User: How does a nanobody grip a site where acidic and basic side chains crowd around small nonpolar patches? The target is a phage tail assembly protein from Pseudomonadota, possibly one domain of it.

Target: MTQHQSETNQAVAVKEDTESGRTDFASVQLDYPLKRGKTVVESVTIRRPNAGALRGLSLIDVVMMNVTTLQKLLPRITEPALTEVEIAQHVDPADLAAMGAEVAGFLVKKKDKQAFQ

Starting nanobody: EVQLVESGGGLVQAGGSLRLSCAASGFTISDYDDLWYRQAPGKQRVVVASIDTGGDTFYSNSVKGRFTISRDNAKNTVYLQMNSLKPEDTAVYYCARTRTTETESDRHWGQGTQVTVSS

Predicted starting complex, target first:
């Protein structure tokens, strides 16, 4: 059932049909937890970036997961907030890639996400 | 010295409402984001809502439509209005305040307030 067809989706039916609403947070479990003295960061929550978080950054570089761009963006949108130093020196590249993929996913248009569901 | 103090937790029946408050003191800079986290027994602490310095709000999918974060700058207080509560919302709720510039980040936590939703 294509679900995307009927009703474009008038107030109620569209909301039901696209019940996806805007997703504001994504969680990444770190394969290689980050040590912070006595505590350990085992997962990071990433907030959907708004225009303020993206200030000074190229959207294409975010979508393409440019490492330098992620190092500047992630401190603005992670909880716990990761520092640029931690990302550059202590976060495993596989975990950085997973976080970058979640960020890039926030920037994909809703129709492109739903094409195969 | 900076301080965050939560209040408003308690026991409530499913379907009910609670309003949590987070009073901030000792802060001399106002460009903080405010957040509410919760931690259910045996689970990790997770964010449920945030409000940035510009007033934009963000919600986890599990609470969107039921919870509302707001801030009263005159009282230096952040609120979480929780409606249509479910047993799954039972947790210790923490407020947090964070400031992230391009070069540094700091974060302050409250002590937590228990919310228990009975079925």
């Amino acid at each position: 059932m294509t679900q995307h067809q009927s009703e474009t989706n008038q107030a109620v039916a569209v909301k039901e049909d696209t019940e996806s609403g805007r997703t504001d947070f994504a969680s990444v479990q770190l394969d290689y937890p980050l040590k912070r003295g006595k505590t350990v960061v085992e997962s990071v929550t990433i907030r959907r970036p708004n225009a303020g978080a993206l200030r000074g950054l190229s959207l294409i570089d975010v979508v393409m997961m440019n490492v330098t761009t992620l190092q500047k963006l992630l401190p603005r949108i992670t909880e716990p907030a990761l520092t640029e130093v931690e990302i550059a020196q202590h976060v495993d590249p596989a975990d950085l890639a997973a976080m970058g993929a979640e960020v890039a996913g926030f920037l994909v248009k809703k129709k492109d996400k739903q094409a195969f569901q | 010295e900076v301080q965050l103090v939560e209040s408003g937790g308690g026991l409530v029946q499913a379907g009910g409402s609670l309003r949590l408050s987070c009073a901030a003191s000792g802060f001399t800079i106002s460009d903080y984001d405010d957040l509410w986290y919760r931690q259910a027994p045996g689970k990790q602490r997770v964010v449920v809502a945030s409000i940035d310095t510009g007033g934009d709000t963000f919600y986890s999918n599990s609470v969107k439509g039921r919870f509302t974060i707001s801030r009263d700058n005159a009282k230096n207080t952040v609120y979480l209005q929780m409606n249509s509560l479910k047993p799954e919302d039972t947790a210790v709720y923490y407020c947090a305040r964070t400031r992230t510039t391009e070069t540094e980040s700091d974060r302050h936590w409250g002590q937590g307030t228990q919310v228990t939703v009975s079925s």

Advisor: It has to reconcile charge with shape. At the start, binder Asp33 pairs with target Arg47, binder Lys64 pairs with target Asp24, and binder Tyr37 hydrogen-bonds to target Glu79. Numbering is sequential along each chain, with no antibody scheme. All structures and binding effects here are computed, and none has been checked by experiment. Each step makes swaps in the binder and is compared with the current lead, the best design so far.

User: What does Arg107→Glu do?

Advisor: Arg107, in CDR3, forms a salt bridge with target Glu79 and rests on Pro80, near the target's like-charged Arg36. The swap is predicted to impair binding severely. No reliable pose emerges, plausibly because an acid now faces Glu79.

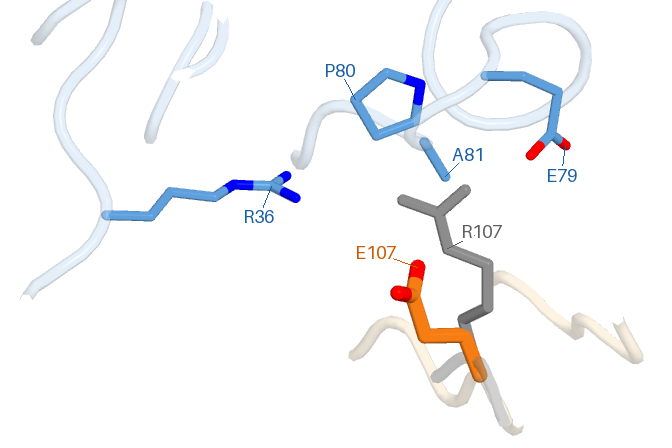
Arg107→Glu overlaid on the earlier pose, with the old side chain gray, the new one orange, and target Arg36, Glu79 and Pro80 blue. Here and below, any dashes link polar atoms that lie close in one sampled model; some don't hold up in repeat predictions, and the text doesn't count them.

User: And Phe58→Leu with Arg107→Gln?

Advisor: Phe58, in CDR2, lies against target Asp24, Phe25, Arg47 and Asn50, while Arg107 pairs with Glu79. Predicted affinity rises, making this the current lead. Leu58 loses Asn50, Gln107 only grazes Glu79 and Pro80, and binder Asp33 gains packing against Arg47. These contacts do not readily explain the gain.

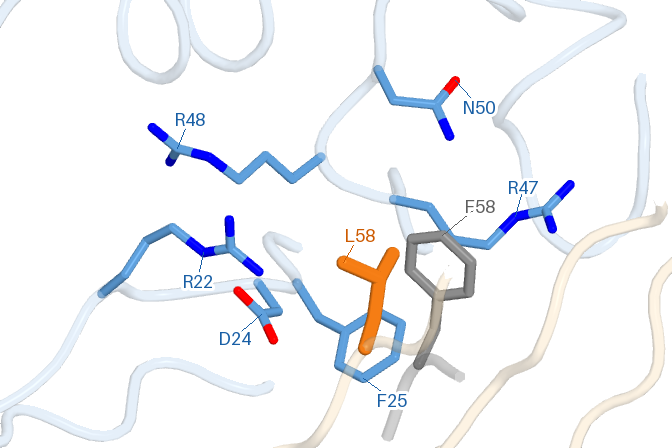
Phe58→Leu beside target Asp24, Phe25, Arg47 and Asn50.

User: What about Leu35→Tyr, Ser50→Ala, Thr103→Ser and Glu104→Asp?

Advisor: Leu35, in CDR1, touches target Glu79. Ser50 skims target Phe25 and Arg47, and the other two skim target Thr83. The variant is inferior by the score. Tyr35 gains a hydrogen bond to Arg47, binder Thr98 gains one to Glu79, and Ala50 meets Phe25, so the loss has no obvious source.

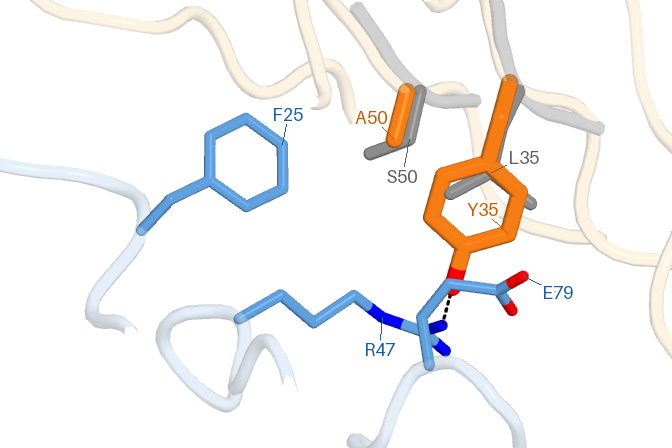
Leu35→Tyr and Ser50→Ala near target Phe25, Arg47 and Glu79.

User: How do Thr98→Tyr, Thr100→Leu, Glu102→Tyr and Thr103→Tyr fare?

Advisor: In CDR3, Thr100 contacts target Ala81 and hydrogen-bonds to the Pro75 backbone, and Glu102 bonds backbone to backbone with target Glu84. Thr98 and Thr103 make marginal contact. The set is predicted to destabilize the complex greatly. Its pose is uncertain, perhaps because the loop cannot fit so much bulk.

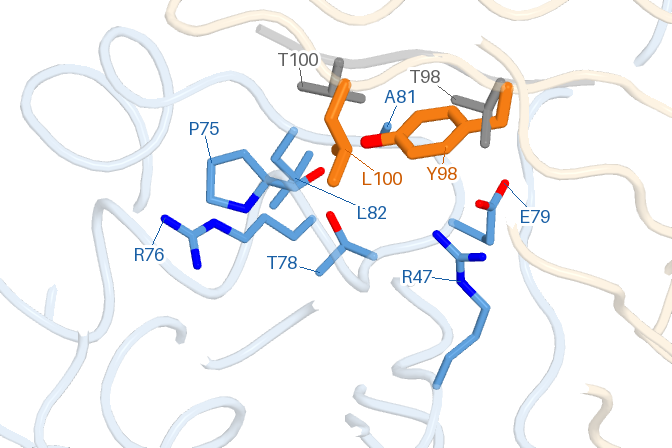
Thr100→Leu and Thr98→Tyr overlaid on the earlier pose, near target Pro75, Glu79 and Ala81.

User: And Glu104→Asp alone?

Advisor: Glu104 just brushes target Thr83. Predicted affinity is essentially unchanged, and the current lead stays. Aspartate sits just as loosely, suggesting that the acid's length matters little.

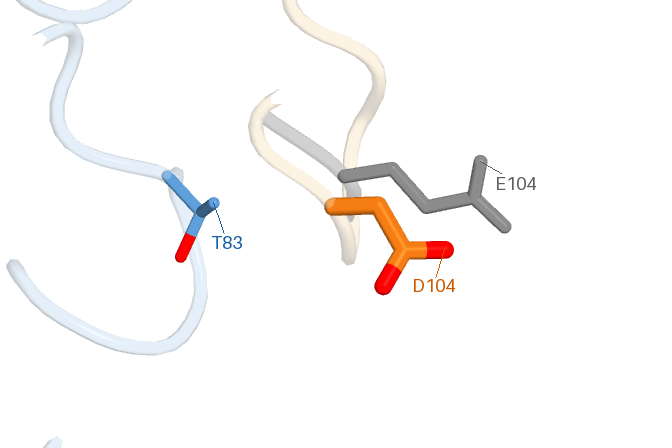
Glu104→Asp beside target Thr83.

User: What happens with Leu58→Phe?

Advisor: Leu58 rests against target Asp24, Phe25 and Arg47. This step is predicted to improve binding and is carried forward. The ring reaches target Asn50 again, and its broader surface probably outweighs losing the Asp33 packing and Thr100 hydrogen bond elsewhere on the binder.

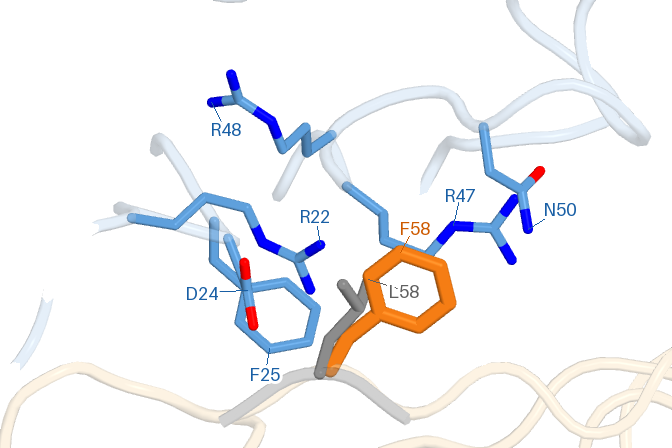
Leu58→Phe among target Asp24, Phe25, Arg47 and Asn50.

User: What about Ser50→Gln, Thr100→Val, Ser105→Tyr and Gln107→Arg?

Advisor: Thr100 now touches target Ala81 and Thr83, Ser105 hydrogen-bonds to the Ala81 backbone, and Ser50 and Gln107 hardly engage. The combination is superior by the score and becomes the current lead. Val100 adds target Pro75. Tyr105 lies across target Arg36, Pro80 and Ala81 and hydrogen-bonds to Glu79, with which Arg107 pairs again. Gln50 stays peripheral. Fuller coverage of this patch may explain the gain, though no swap is isolated.

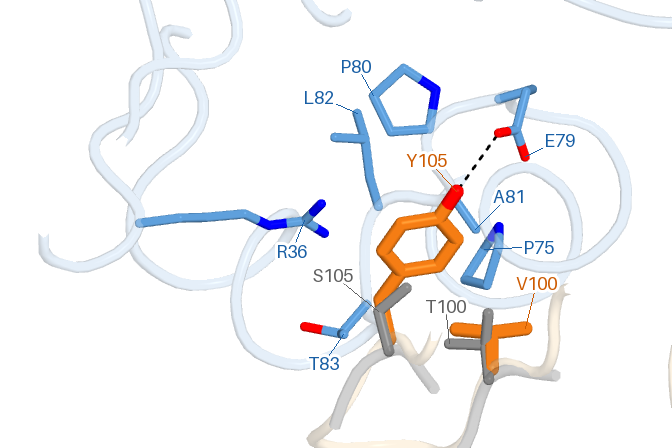
Thr100→Val and Ser105→Tyr near target Arg36, Pro75, Glu79 and Ala81, with the old binder overlaid on the new pose.

User: And Glu102→Gln with Arg107→Lys?

Advisor: Glu102 has backbone bonds to target Glu84 and Val85 and leans on Glu84 despite their like charges. Arg107 pairs with target Glu79. Predicted affinity falls. The backbone bonds and salt bridge survive, but the Glu84 packing goes. That loss or lysine's different geometry could be responsible.

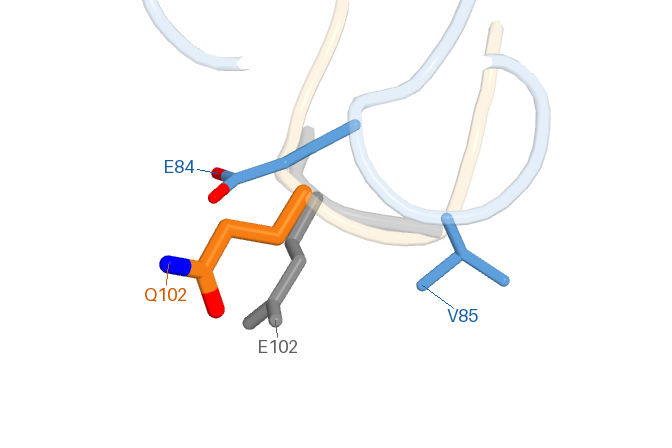
Glu102→Gln beside target Glu84 and Val85.

User: What do Gln50→Leu and Asp56→Asn do?

Advisor: In CDR2, Gln50 grazes target Phe25 and Arg47, and Asp56 hydrogen-bonds to target Asn50. The pair is predicted to impair binding greatly. Leu50 settles against Arg47, but Asn50 loses its bonds to binder positions 52 and 56 and its packing with Phe58. Disrupting that network is the likely cost.

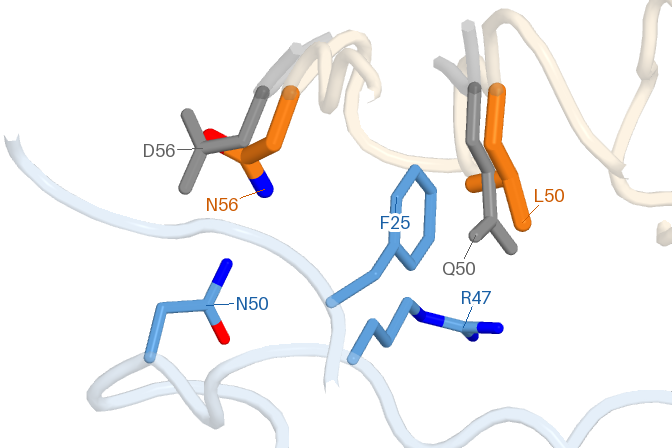
Gln50→Leu and Asp56→Asn near target Phe25, Arg47 and Asn50.

User: How about Tyr59→Phe with Tyr105→Val?

Advisor: Tyr59 bonds through its backbone to target Asp24, and Tyr105 spans target Arg36, Glu79, Pro80 and Ala81. Predicted affinity falls sharply. Phe59 keeps its bond while Val105 retains only Ala81, so the visible damage is at 105, though both may contribute.

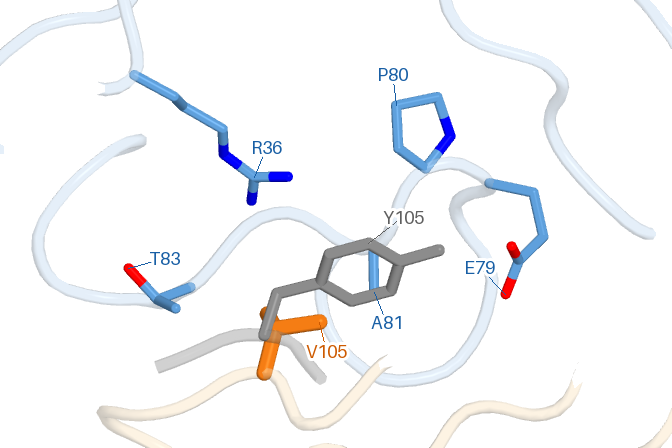
Tyr105→Val beside target Arg36, Glu79, Pro80 and Ala81.

User: And Phe58→Asn with Thr103→Asp?

Advisor: Phe58 covers the patch around target Phe25, while Thr103 skims target Thr83 and Val85. By the score, this variant is far inferior. It has no dependable pose; losing the ring is a plausible cause, but this step cannot separate the swaps.

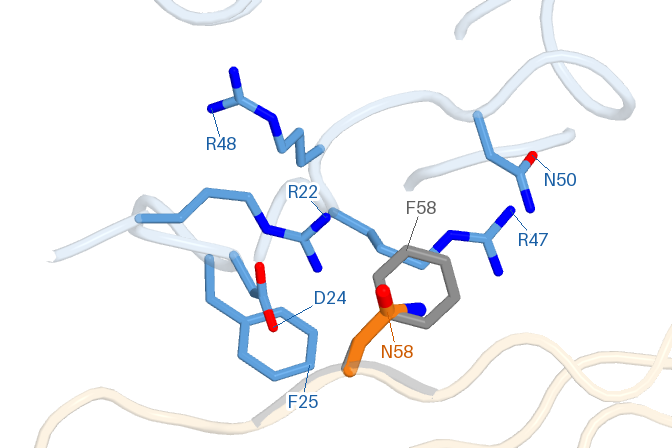
Phe58→Asn overlaid on the earlier pose, near target Asp24, Phe25, Arg47 and Asn50.

User: What does Tyr105→Val do alone?

Advisor: Tyr105 bonds to target Glu79 and covers Arg36, Pro80 and Ala81. The swap is predicted to destabilize the complex. Valine reaches only Ala81, apparently too short to span the patch. The drop is milder than with Tyr59→Phe included, hinting that the Tyr59 hydroxyl matters too.

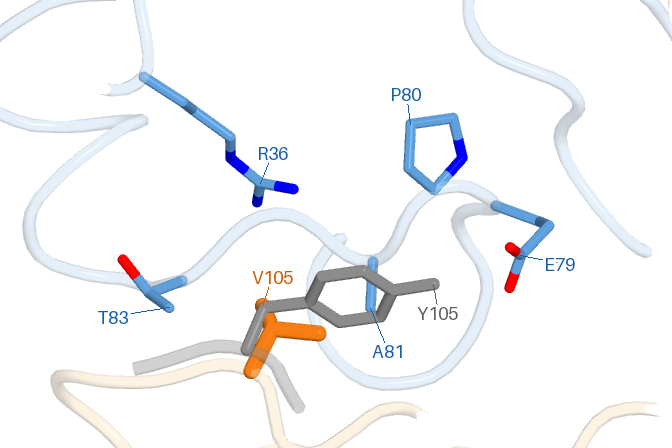
Tyr105→Val facing target Arg36, Glu79, Pro80 and Ala81.

User: And Glu102→Gly?

Advisor: Glu102 rests on target Glu84 and pairs with the backbone there and at Val85. Predicted affinity falls steeply. Glycine keeps only the Glu84 backbone bond, although binder Arg107 gains contact with target Pro80. Lost packing and a more flexible loop are likely reasons.

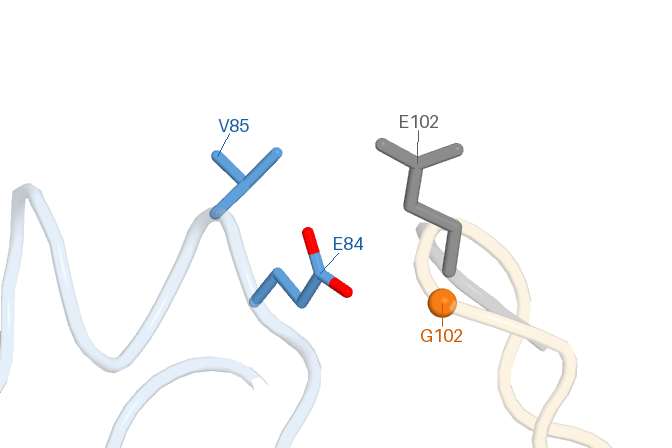
Glu102→Gly beside target Glu84 and Val85.

User: What about Val100→Ile?

Advisor: Val100 nestles among target Pro75, Ala81 and Thr83. The swap is predicted to impair binding severely. The pose shifts, leaving Ile100 with glancing contacts and parting binder Glu102 from target Glu84, though binder Thr57 gains a backbone bond to target Arg22. The niche seems too tight for another carbon.

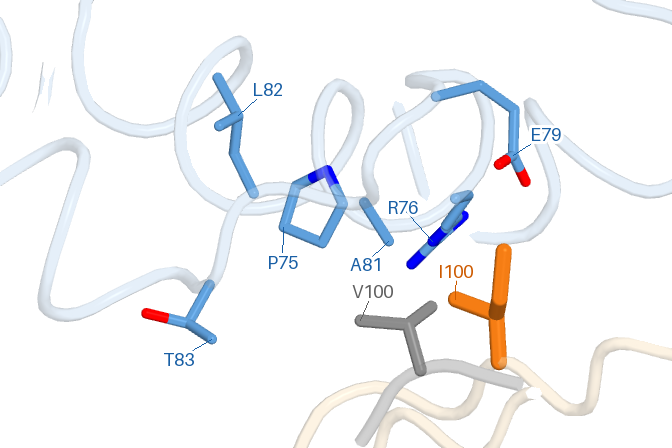
Val100→Ile among target Pro75, Ala81 and Thr83.

User: How do Thr101→Ala and Tyr105→Phe fare?

Advisor: Thr101 brushes target Thr83, and Tyr105 combines ring packing with a hydrogen bond to target Glu79. The result is far inferior by the score. Phe105 keeps target Arg36 and Ala81 but loses Glu79 and Pro80, Ala101 makes no lasting contact, and binder Glu102 loses its bond to target Val85. The missing hydroxyl may matter, as may altered loop shape.

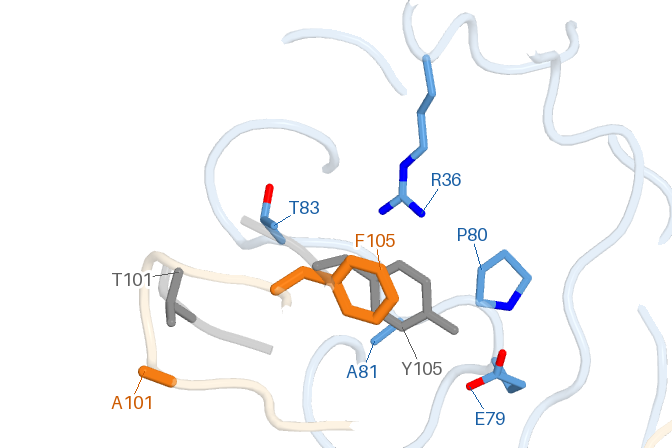
Tyr105→Phe and Thr101→Ala near target Arg36, Glu79, Ala81 and Thr83.

User: And Phe58→Asn by itself?

Advisor: Phe58 contacts target Asp24, Phe25, Arg47 and Asn50. Replacing it is predicted to destabilize the complex greatly. Again no trustworthy pose appears, so this swap suffices for a large loss. A small polar amide probably cannot supply the packing of leucine or phenylalanine.

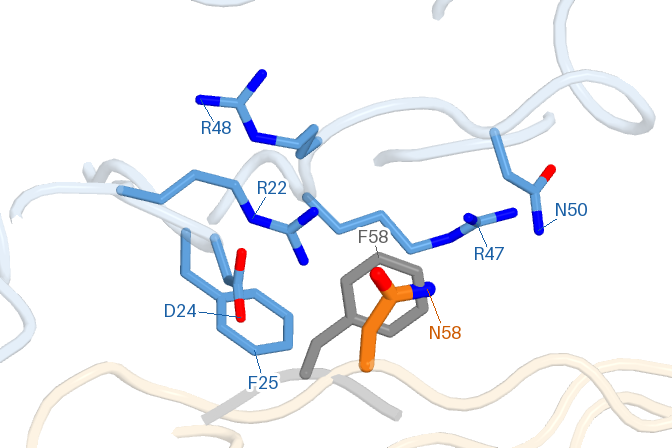
Phe58→Asn superimposed on the earlier pose, beside target Asp24, Phe25, Arg47 and Asn50.

User: What about Leu35→Tyr, Glu102→Asp, Thr103→Asp and Tyr105→Val?

Advisor: Leu35 and Tyr105 engage target Glu79, Glu102 holds target Glu84 and Val85, and Thr103 is peripheral. Predicted affinity falls a long way. Tyr35 keeps Glu79 and Asp103 meets Val85, but Asp102 loses its backbone bonds and Val105 touches only target Ala81. Binder Asp33 also loses its salt bridge. The losses probably accumulate.

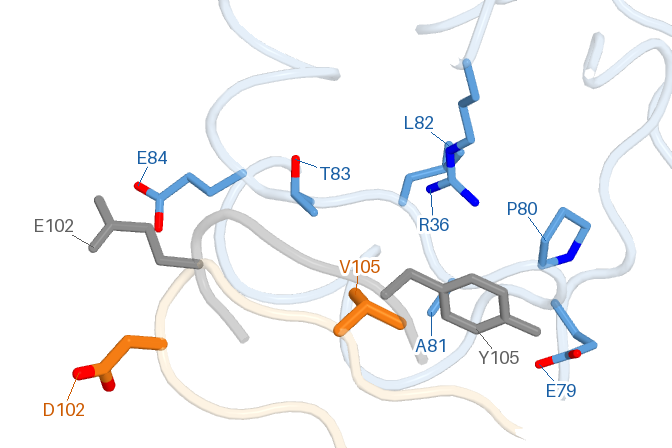
Tyr105→Val and Glu102→Asp near target Arg36, Glu79, Ala81 and Glu84.

User: What does Arg107→Ile do?

Advisor: Arg107 forms a salt bridge with target Glu79. This swap is predicted to impair binding. Isoleucine scarcely reaches the acid, and the lost charge pair is a likely cost in this version of the loop.

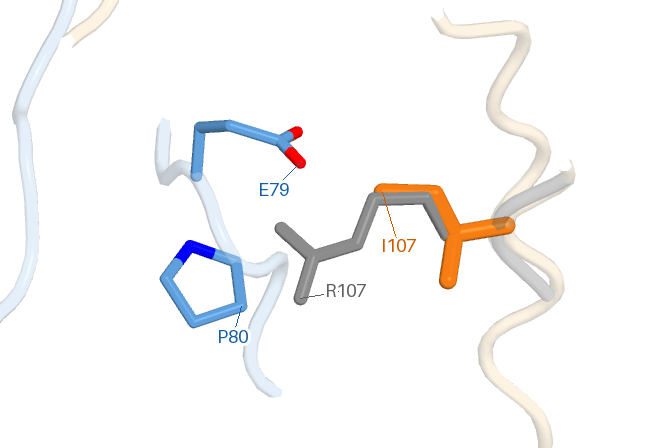
Arg107→Ile beside target Glu79 and Pro80.

User: And Leu35→Asn, Thr98→Arg, Glu104→Gln and Tyr105→Arg?

Advisor: Leu35 and Tyr105 contact target Glu79, which Thr98 only grazes, and Glu104 skims target Thr83. The variant is inferior by the score. Arg98 pairs with Glu79 and bonds to the target backbone at Pro75 and Thr78, but Asn35 and Gln104 disengage, and Arg105 sits near target Arg36. That repulsion, with contacts lost at binder Asp33, Val100 and Glu102, may outweigh the gains.

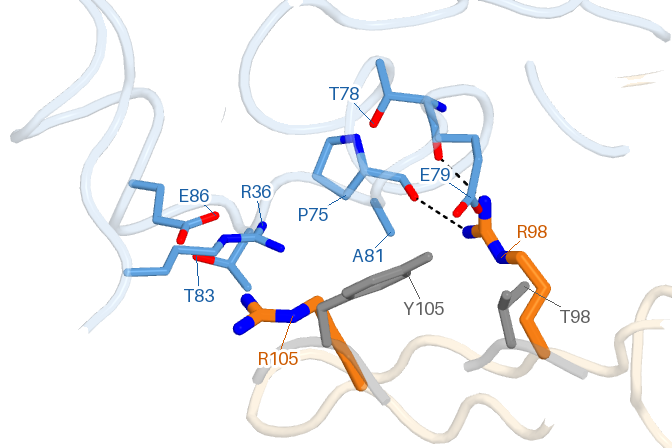
Tyr105→Arg and Thr98→Arg near target Arg36, Pro75, Thr78 and Glu79.

User: Which design is best overall?

Advisor: The current lead from the seventh step, whose predicted affinity is far above the start's and whose interface is modelled with confidence. With Phe58 and Arg107 restored, its net swaps are Ser50→Gln, Thr100→Val and Ser105→Tyr.

Final nanobody: EVQLVESGGGLVQAGGSLRLSCAASGFTISDYDDLWYRQAPGKQRVVVAQIDTGGDTFYSNSVKGRFTISRDNAKNTVYLQMNSLKPEDTAVYYCARTRVTETEYDRHWGQGTQVTVSS

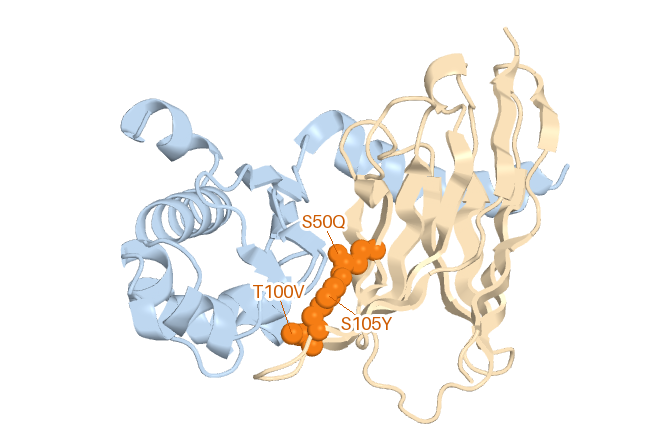
The final complex, with the target pale blue, the binder pale orange and side chains that differ from the start as orange spheres.

User: What does this target want from a binder?

Advisor: The predictions favor an aromatic ring at binder position 58 against target Phe25 and Arg47, supported by binder Asp33 pairing with Arg47 and by binder Asp52 and Asp56 bonding to target Asn50. Binder Tyr59 and Lys64 hold target Asp24.

In CDR3, they favor a compact valine at 100, glutamate at 102 with its backbone paired to target Glu84 and Val85, and tyrosine at 105 to pack and hydrogen-bond at once. Binder Leu35, Tyr37 and Arg107 complete the setting for target Glu79, although glutamine at 107 outranks arginine in the starting background.

They disfavor an acid at 107, a small polar residue at 58, extra bulk at 100, glycine at 102 and valine at 105.